Interviewer: The target is 8-oxo-dGTP diphosphatase from Bacillota: MKSSNKIVVALKGVIVNEGRVLIVQRAKEDKIGGGTWECVGGKIEFGEELESALLREIKEEVGLSVTVEKLLYATTFKTDPTRQVVILTYLCSSDSSNAILSKEHSSFKWATKEQLRLLLSPEIITDFEKNNVFSIEVLN

The starting nanobody is: QLQLVESGGGLVQAGGSLRLSCTASGSISSAGWFRQGPGKEREFVAYIDLKVDFTYYADSVKGRFTISRDNAKNTLYLQMNSLKSEDTAVYYCAAVSSLNPSDVVWGKGTRVTVSS

A model of the two together, with the target as the first chain:
């Protein structure tokens, strides 16, 4: 039997504290995207509500309890000919900057708007520009 | 430690052209130009990802400015055409080190003045 095509839904948080966004660096030894910077988040599990899944992923990856404020945008792309990812990106707020990384990431940074533009991958920067993420009030 | 040195700023008449250079002392993976006009916050101008040769521009400069690179000289350029008085600013180069990609390094800036 041939493998079927898959659609995977991932949730990402633009987590803001004091005008800075929490970004995390994929472990350098990771074969896919090692060393790249991204927003915190992960795949939804079957049966989860969207915001609950995002809160779970944020707690697991960086140990923060955040408030989900609103959906900023959705995007999609294929990672290979048979796998499509849908990403839902939410604005989140955190009262704490005390991140505690999981083993999946090698580093974190509370990045300024300028640092985001230089550190995030081209794909993420493109999505942020198309969806006016850099213009949101809490970053300015 | 990565260092960036900008050059090429100066006085130019509106409608003119100028090319800025940014020479890096080490390997970089991405870079950008930012500018700060009189009494204004520093703003994004242009970005380049050196691994995939991807570029992106602020709307205010799109079609007039071009970011490029010369890998042999480890130098980035900002070609500025059809300059306007609102382009008057100190222009800063910023880059991410390939060896320490958690850090953004800034140059000291180069002044561009566009006279009407």
């Amino acid at each position: 039997m041939k493998s079927s095509n898959k659609i995977v839904v991932a949730l990402k948080g633009v987590i803001v504290n004091e005008g800075r966004v929490l970004i995390v660096q994929r472990a350098k030894e990771d074969k896919i995207g090692g060393g790249t910077w991204e927003c915190v988040g992960g795949k939804i599990e079957f049966g989860e509500e969207l915001e609950s899944a995002l809160l779970r992923e944020i707690k697991e990856e960086v140990g923060l309890s955040v408030t989900v404020e609103k959906l900023l945008y959705a995007t999609t792309f294929k990672t290979d000919p048979t796998r499509q990812v849908v990403i839902l990106t939410y604005l989140c707020s955190s009262d704490s900057s005390n991140a505690i990384l999981s083993k999946e990431h090698s580093s974190f940074k509370w990045a300024t708007k300028e640092q985001l533009r230089l550190l995030l991958s081209p794909e993420i920067i493109t999505d942020f520009e198309k969806n006016n993420v850099f213009s949101i009030e809490v970053l300015n | 430690q990565l260092q960036l040195v900008e050059s090429g700023g100066g006085l130019v008449q509106a409608g003119g052209s100028l090319r800025l250079s940014c020479t890096a002392s080490g390997s970089i993976s991405s870079a950008g130009w930012f500018r700060q006009g009189p009494g204004k916050e520093r703003e994004f101008v242009a970005y380049i990802d050196l691994k995939v040769d991807f570029t992106y521009y602020a709307d205010s400069v799109k079609g007039r400015f071009t970011i490029s690179r010369d890998n042999a000289k480890n130098t980035l350029y900002l070609q500025m055409n059809s300059l306007k008085s609102e382009d008057t600013a100190v222009y800063y180069c910023a880059a991410v080190s390939s060896l320490n990609p958690s850090d953004v390094v800034w140059g000291k800036g180069t002044r561009v003045t566009v006279s009407s």

Designer: All structures and outcomes here are a model's predictions, plausible but not confirmed by measurement.

Interviewer: Numbering each chain sequentially, the first round is S29F, at a binder serine with no consistent target contact. What happens?

Designer: Predicted binding is weaker. Phe29 finds no lasting partner either, so the contacts don't explain the loss.

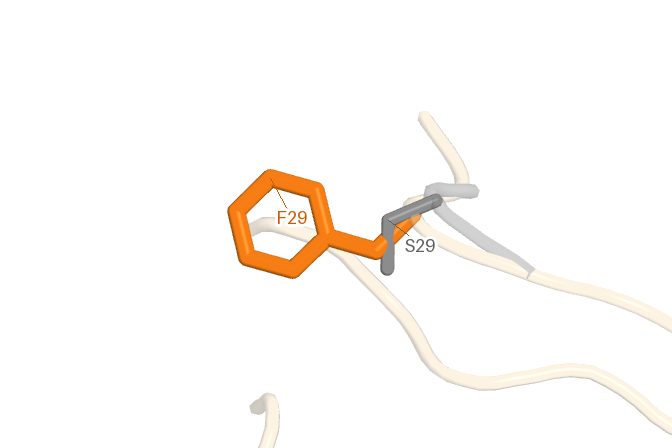
S29F, with the old side chain gray and the new one orange; target residues, otherwise blue, are too distant to appear. Only one of the repeated predictions is pictured each time, with dashes for its possible hydrogen bonds; the text goes by what most predictions agree on, which may be fewer bonds.

Interviewer: What about V104N? The binder's Val104 rests against the target's Gln115, Leu118 and Leu119.

Designer: That variant is much less likely to bind, by the model, which cannot place it reliably. Asparagine probably brings a polar amide against two leucines, whose side chains cannot replace the hydrogen bonds it makes with water. Valine stays.

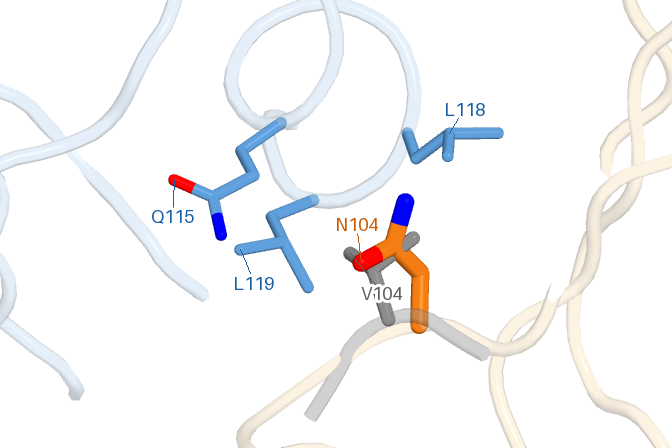
V104N beside target Gln115, Leu118 and Leu119.

Interviewer: Next is S30N/D103S. Binder Ser30 hydrogen-bonds to the backbone of target Leu118, while Asp103 only grazes target Lys109.

Designer: The pair is predicted to bind more weakly. Asn30 keeps the backbone bond, and Ser103 has no regular contact. Removing a negative charge near the lysine may be the cost, but the two mutations aren't separated.

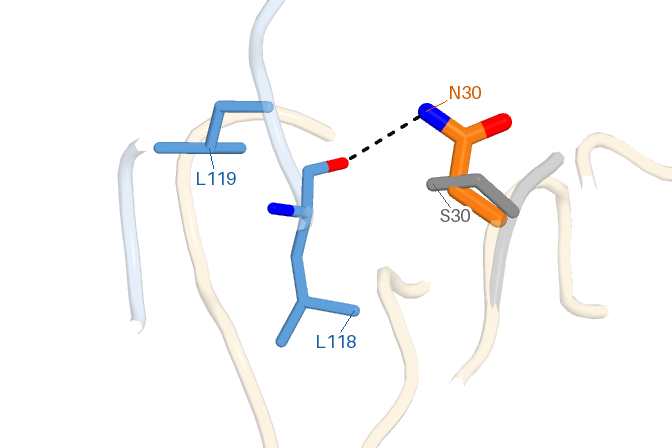
S30N beside target Leu118 and Leu119.

Interviewer: And P101W, where the binder's proline makes a backbone hydrogen bond to target Trp37?

Designer: Predicted binding is about the same, so it isn't kept. Trp101 preserves that bond and also lies against target Gly35. An added contact need not bring a net gain.

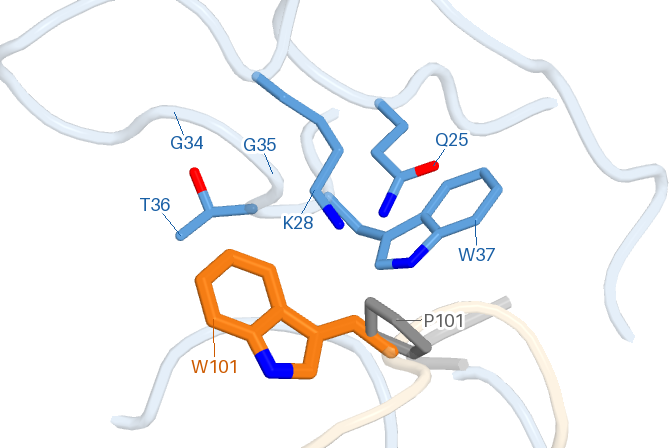
P101W with nearby target residues, including Gly35, Thr36 and Trp37.

Interviewer: How does F54H/S102G fare? Binder Phe54 leans on target Pro122, and the backbone of Ser102 hydrogen-bonds to target Lys109.

Designer: It is predicted to destabilize the complex. His54 trades the proline contact for a hydrogen bond to target Thr126, and Gly102 keeps the backbone bond. Elsewhere, binder Tyr47 loses target Ile125, and Val104 loses target Gln115. Poorer packing or glycine's flexibility could be responsible.

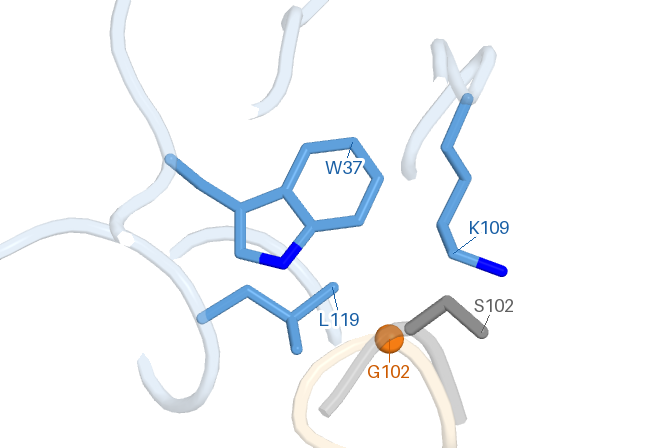
S102G with target Trp37, Lys109 and Leu119.

Interviewer: D49R/F54Y changes two binder residues that both sit against target Pro122. What follows?

Designer: There is little change in predicted binding, and the starting sequence remains the best design so far. Arg49 still meets the proline, Tyr54 has no settled contact, and binder Tyr47 loses target Leu118. Tolerance of the charge reversal suggests that position 49 doesn't need an acid, though the two mutations might offset each other.

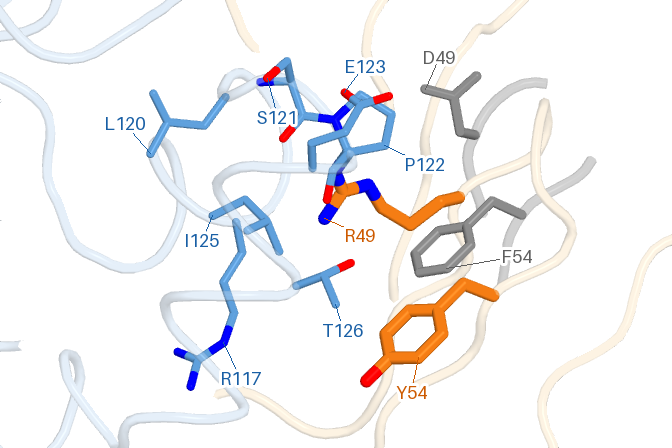
D49R/F54Y near target Pro122, Glu123, Ile125 and Thr126.

Interviewer: Then comes G32F/Y47V. Binder Gly32 just brushes target Leu118, while Tyr47 lies across target Arg117, Leu118 and Ile125.

Designer: Predicted binding is far weaker, with no dependable arrangement of the complex. Phenylalanine may crowd a space that glycine leaves open, and valine may be too short to cover the tyrosine's patch. Either could account for it.

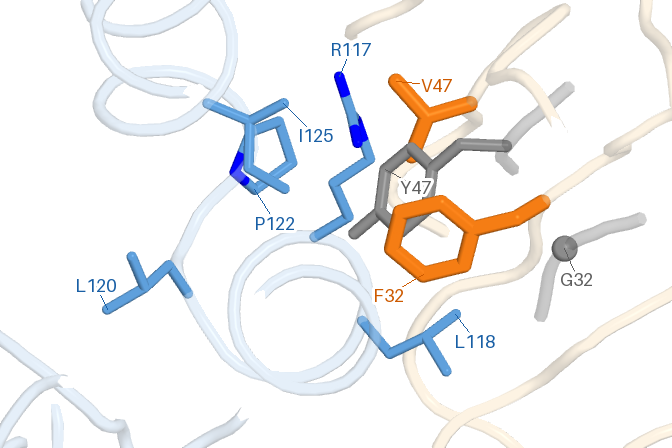
G32F/Y47V near target Arg117, Leu118 and Ile125.

Interviewer: What about P101L/S102T? Those binder residues use their backbones to hydrogen-bond to target Trp37 and Lys109, respectively.

Designer: This version is predicted to bind more tightly and becomes the best design so far. Both bonds persist, and Leu101 meets target Gly35. Tryptophan reaches that glycine too without a gain, so the contact alone is an unlikely explanation. Leucine may fit better, or branched threonine may steady the loop; the credit belongs to the pair.

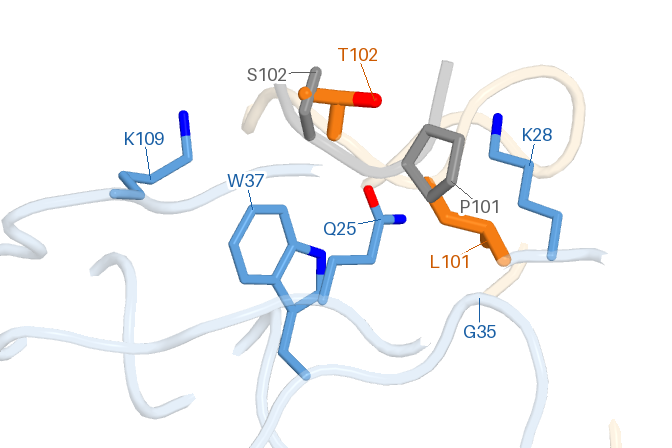
P101L/S102T near target Gly35, Trp37 and Lys109.

Interviewer: On that background comes S30Y/A31S. Binder Ser30 has its hydrogen bond to the backbone of target Leu118, a residue Ala31 touches only lightly.

Designer: The model makes it much less likely to bind, so it is dropped. Tyr30 gives up the bond and lies against target Pro122, Ser31 remains marginal, and binder Tyr47 loses target Ile125. Tyrosine is probably too long to put its hydroxyl where serine does, although A31S may contribute.

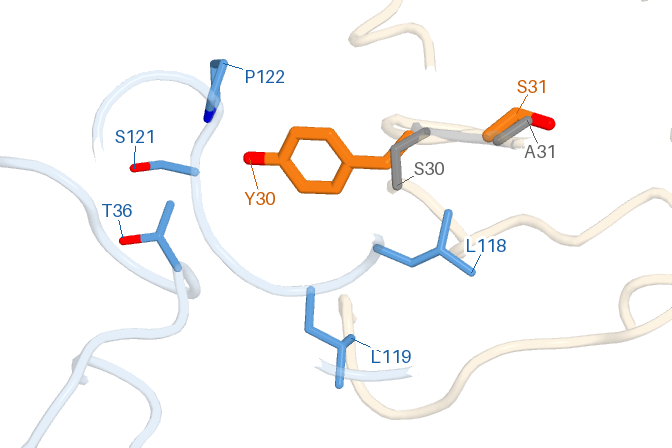
S30Y/A31S near target Leu118, Leu119 and Pro122.

Interviewer: Y47L/F54L replaces two binder rings: Tyr47, over target Arg117, Leu118 and Ile125, and Phe54, against target Pro122. How does it do?

Designer: It is predicted to stabilize the complex, and both mutations carry forward. Leu47 holds Arg117 and Leu118 but not Ile125, while Leu54 only skims target Pro122 and Thr126. Their binder neighbours do more: Val52 now meets Pro122, and Tyr56 contacts Ile125 and hydrogen-bonds to Thr126. Less bulk may let this stretch settle closer to the target helix.

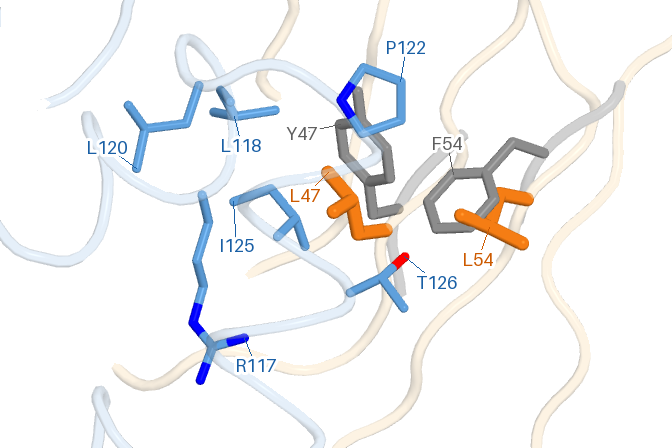
Y47L/F54L near target Arg117, Leu118, Pro122, Ile125 and Thr126.

Interviewer: And L47W/D103G? Binder Leu47 touches target Arg117 and Leu118, and Asp103 by now forms a salt bridge with target Lys109.

Designer: It is predicted to bind far more weakly, and its placement is too uncertain to read contacts from. Tryptophan may be too bulky here, while glycine removes the charge and could loosen the loop. Neither is kept.

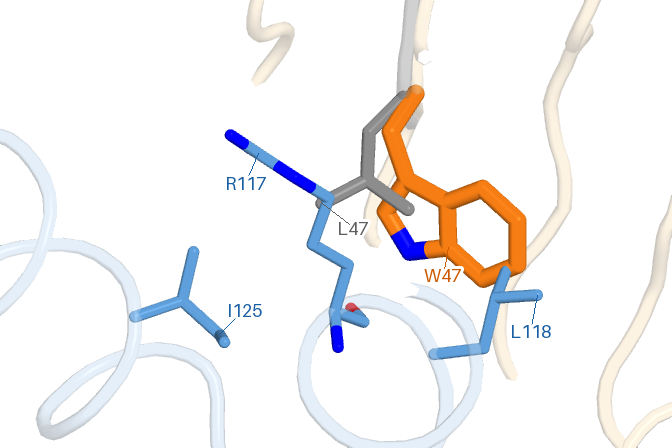
L47W laid onto the earlier design's pose, with target Arg117, Leu118 and Ile125.

Interviewer: What does A94R do? The binder's Ala94 makes only glancing contact with target Leu118.

Designer: It is predicted to destabilize the complex greatly, and no trustworthy binding geometry emerges. Arginine probably lacks room beside that leucine, and burying its charge would be costly. A residue with little contact may still need to be small, so alanine stays.

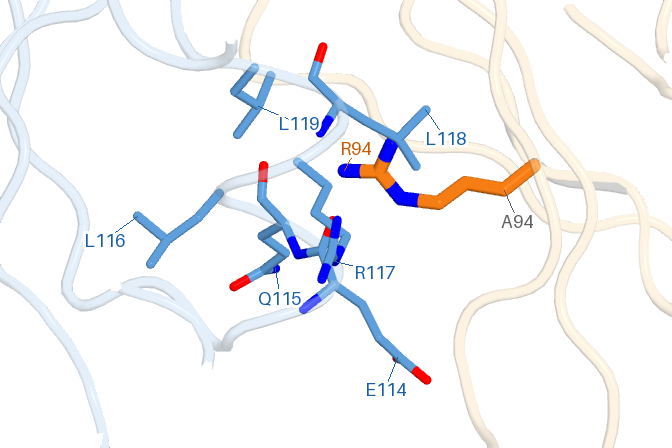
A94R laid onto the earlier design's pose, with target residues Glu114 through Leu119.

Interviewer: How about D103E, which lengthens the binder acid paired with target Lys109?

Designer: Predicted binding is essentially unchanged, and aspartate is retained. Glu103 makes no persistent contact, which suggests that the salt bridge itself adds little, as is common for charges exposed to water.

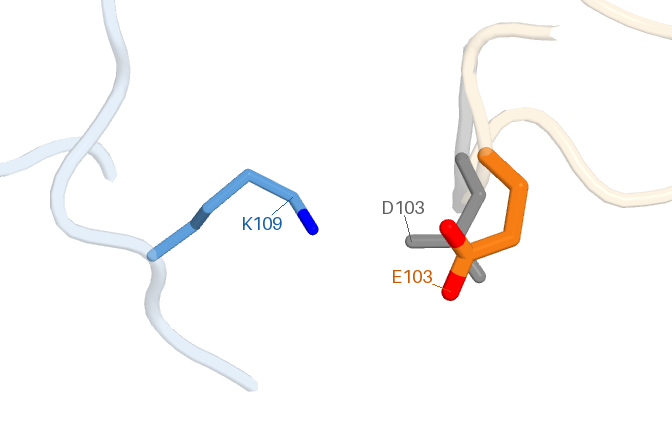
D103E with target Lys109.

Interviewer: L47Y returns tyrosine to the binder position where leucine meets target Arg117 and Leu118. What is the result?

Designer: Predicted binding is stronger, making this the best design so far. Tyr47 keeps both contacts and regains target Ile125, though binder Tyr56 loses its hydrogen bond to target Thr126. The ring seems to span this patch better. The design now differs from its predecessor before Y47L/F54L only by F54L, which points to that mutation as the source of the earlier gain.

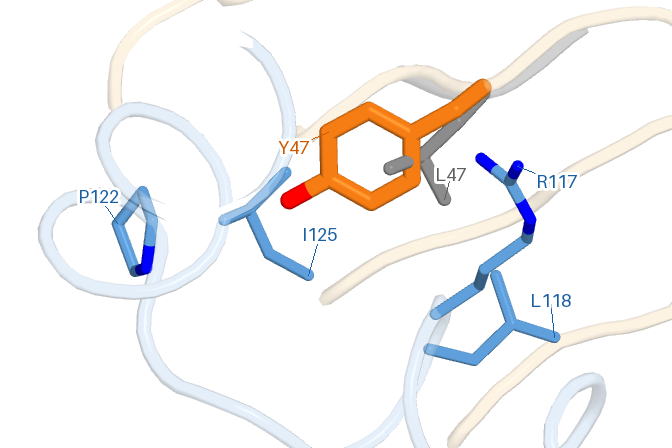
L47Y with target Arg117, Leu118, Pro122 and Ile125.

Interviewer: And S30T/D49Y? Binder Ser30 bonds to the backbone of target Leu118, and Asp49 rests on target Pro122.

Designer: By the model, it is less likely to bind. Thr30 touches Leu118 but loses the hydrogen bond. Tyr49 bonds to the target backbone at Arg117 and Leu120 and lies against Ser121, Pro122 and Ile125. Binder Tyr47 gains a hydrogen bond to target Glu129, while Tyr56 loses contact with target Thr126. The lost bond at position 30 may outweigh these additions, but the contacts don't settle it.

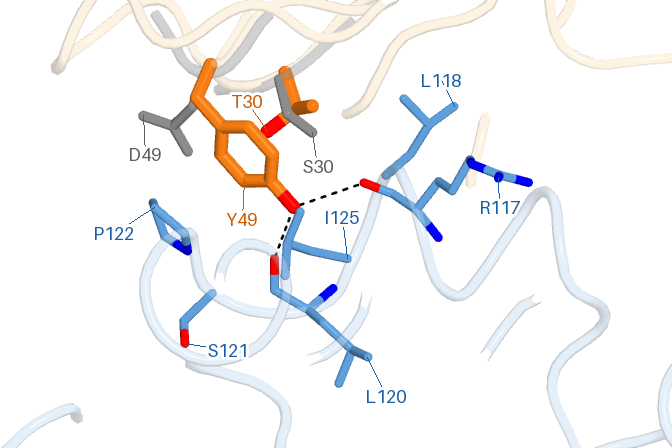
S30T/D49Y near target Arg117, Leu118, Leu120, Pro122 and Ile125.

Interviewer: Which design comes out best overall?

Designer: The one carrying F54L/P101L/S102T, predicted to bind far more tightly than the start, with a confidently modelled interface: QLQLVESGGGLVQAGGSLRLSCTASGSISSAGWFRQGPGKEREFVAYIDLKVDLTYYADSVKGRFTISRDNAKNTLYLQMNSLKSEDTAVYYCAAVSSLNLTDVVWGKGTRVTVSS

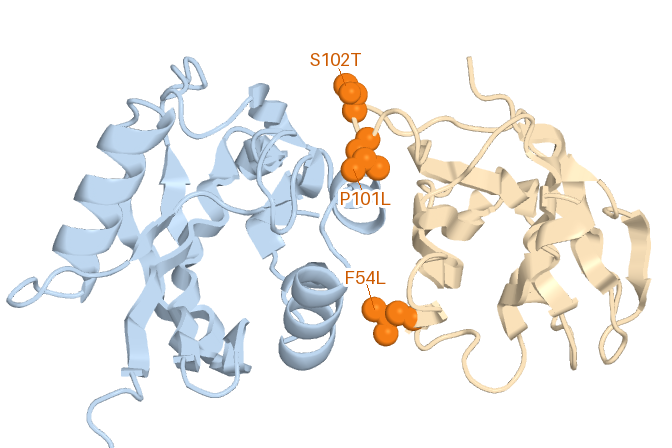
The final complex, with the target pale blue, the binder pale orange and the F54L/P101L/S102T side chains as orange spheres.

Interviewer: So what does this target want from a binder?

Designer: The predictions favor well-fitted nonpolar cover for its helical surface. Binder Val96 and Val104 meet the patch around target Leu118, and Tyr47 spans target Arg117, Leu118 and Ile125. At target Pro122, binder Asp49 and Val52 join position 54, where leucine is preferred to phenylalanine. Binder Tyr56 covers target Ile125, Thr126 and Glu129.

Polar contacts surround this core. The favored binder has serine at 30, bonding to the target backbone, and leucine with threonine at 101 and 102, whose backbones bond to target Trp37 and Lys109. Either acid serves at 103. Binder Arg42 forms a salt bridge with target Glu114, which Phe34 and Trp106 also touch, though no round varies those three.

The predictions argue against a polar amide at binder position 104, arginine at 94 and phenylalanine at 29. Less certainly, since the mutations come in pairs, they also disfavor bulky rings at 30 and 32, and valine or tryptophan in place of Tyr47.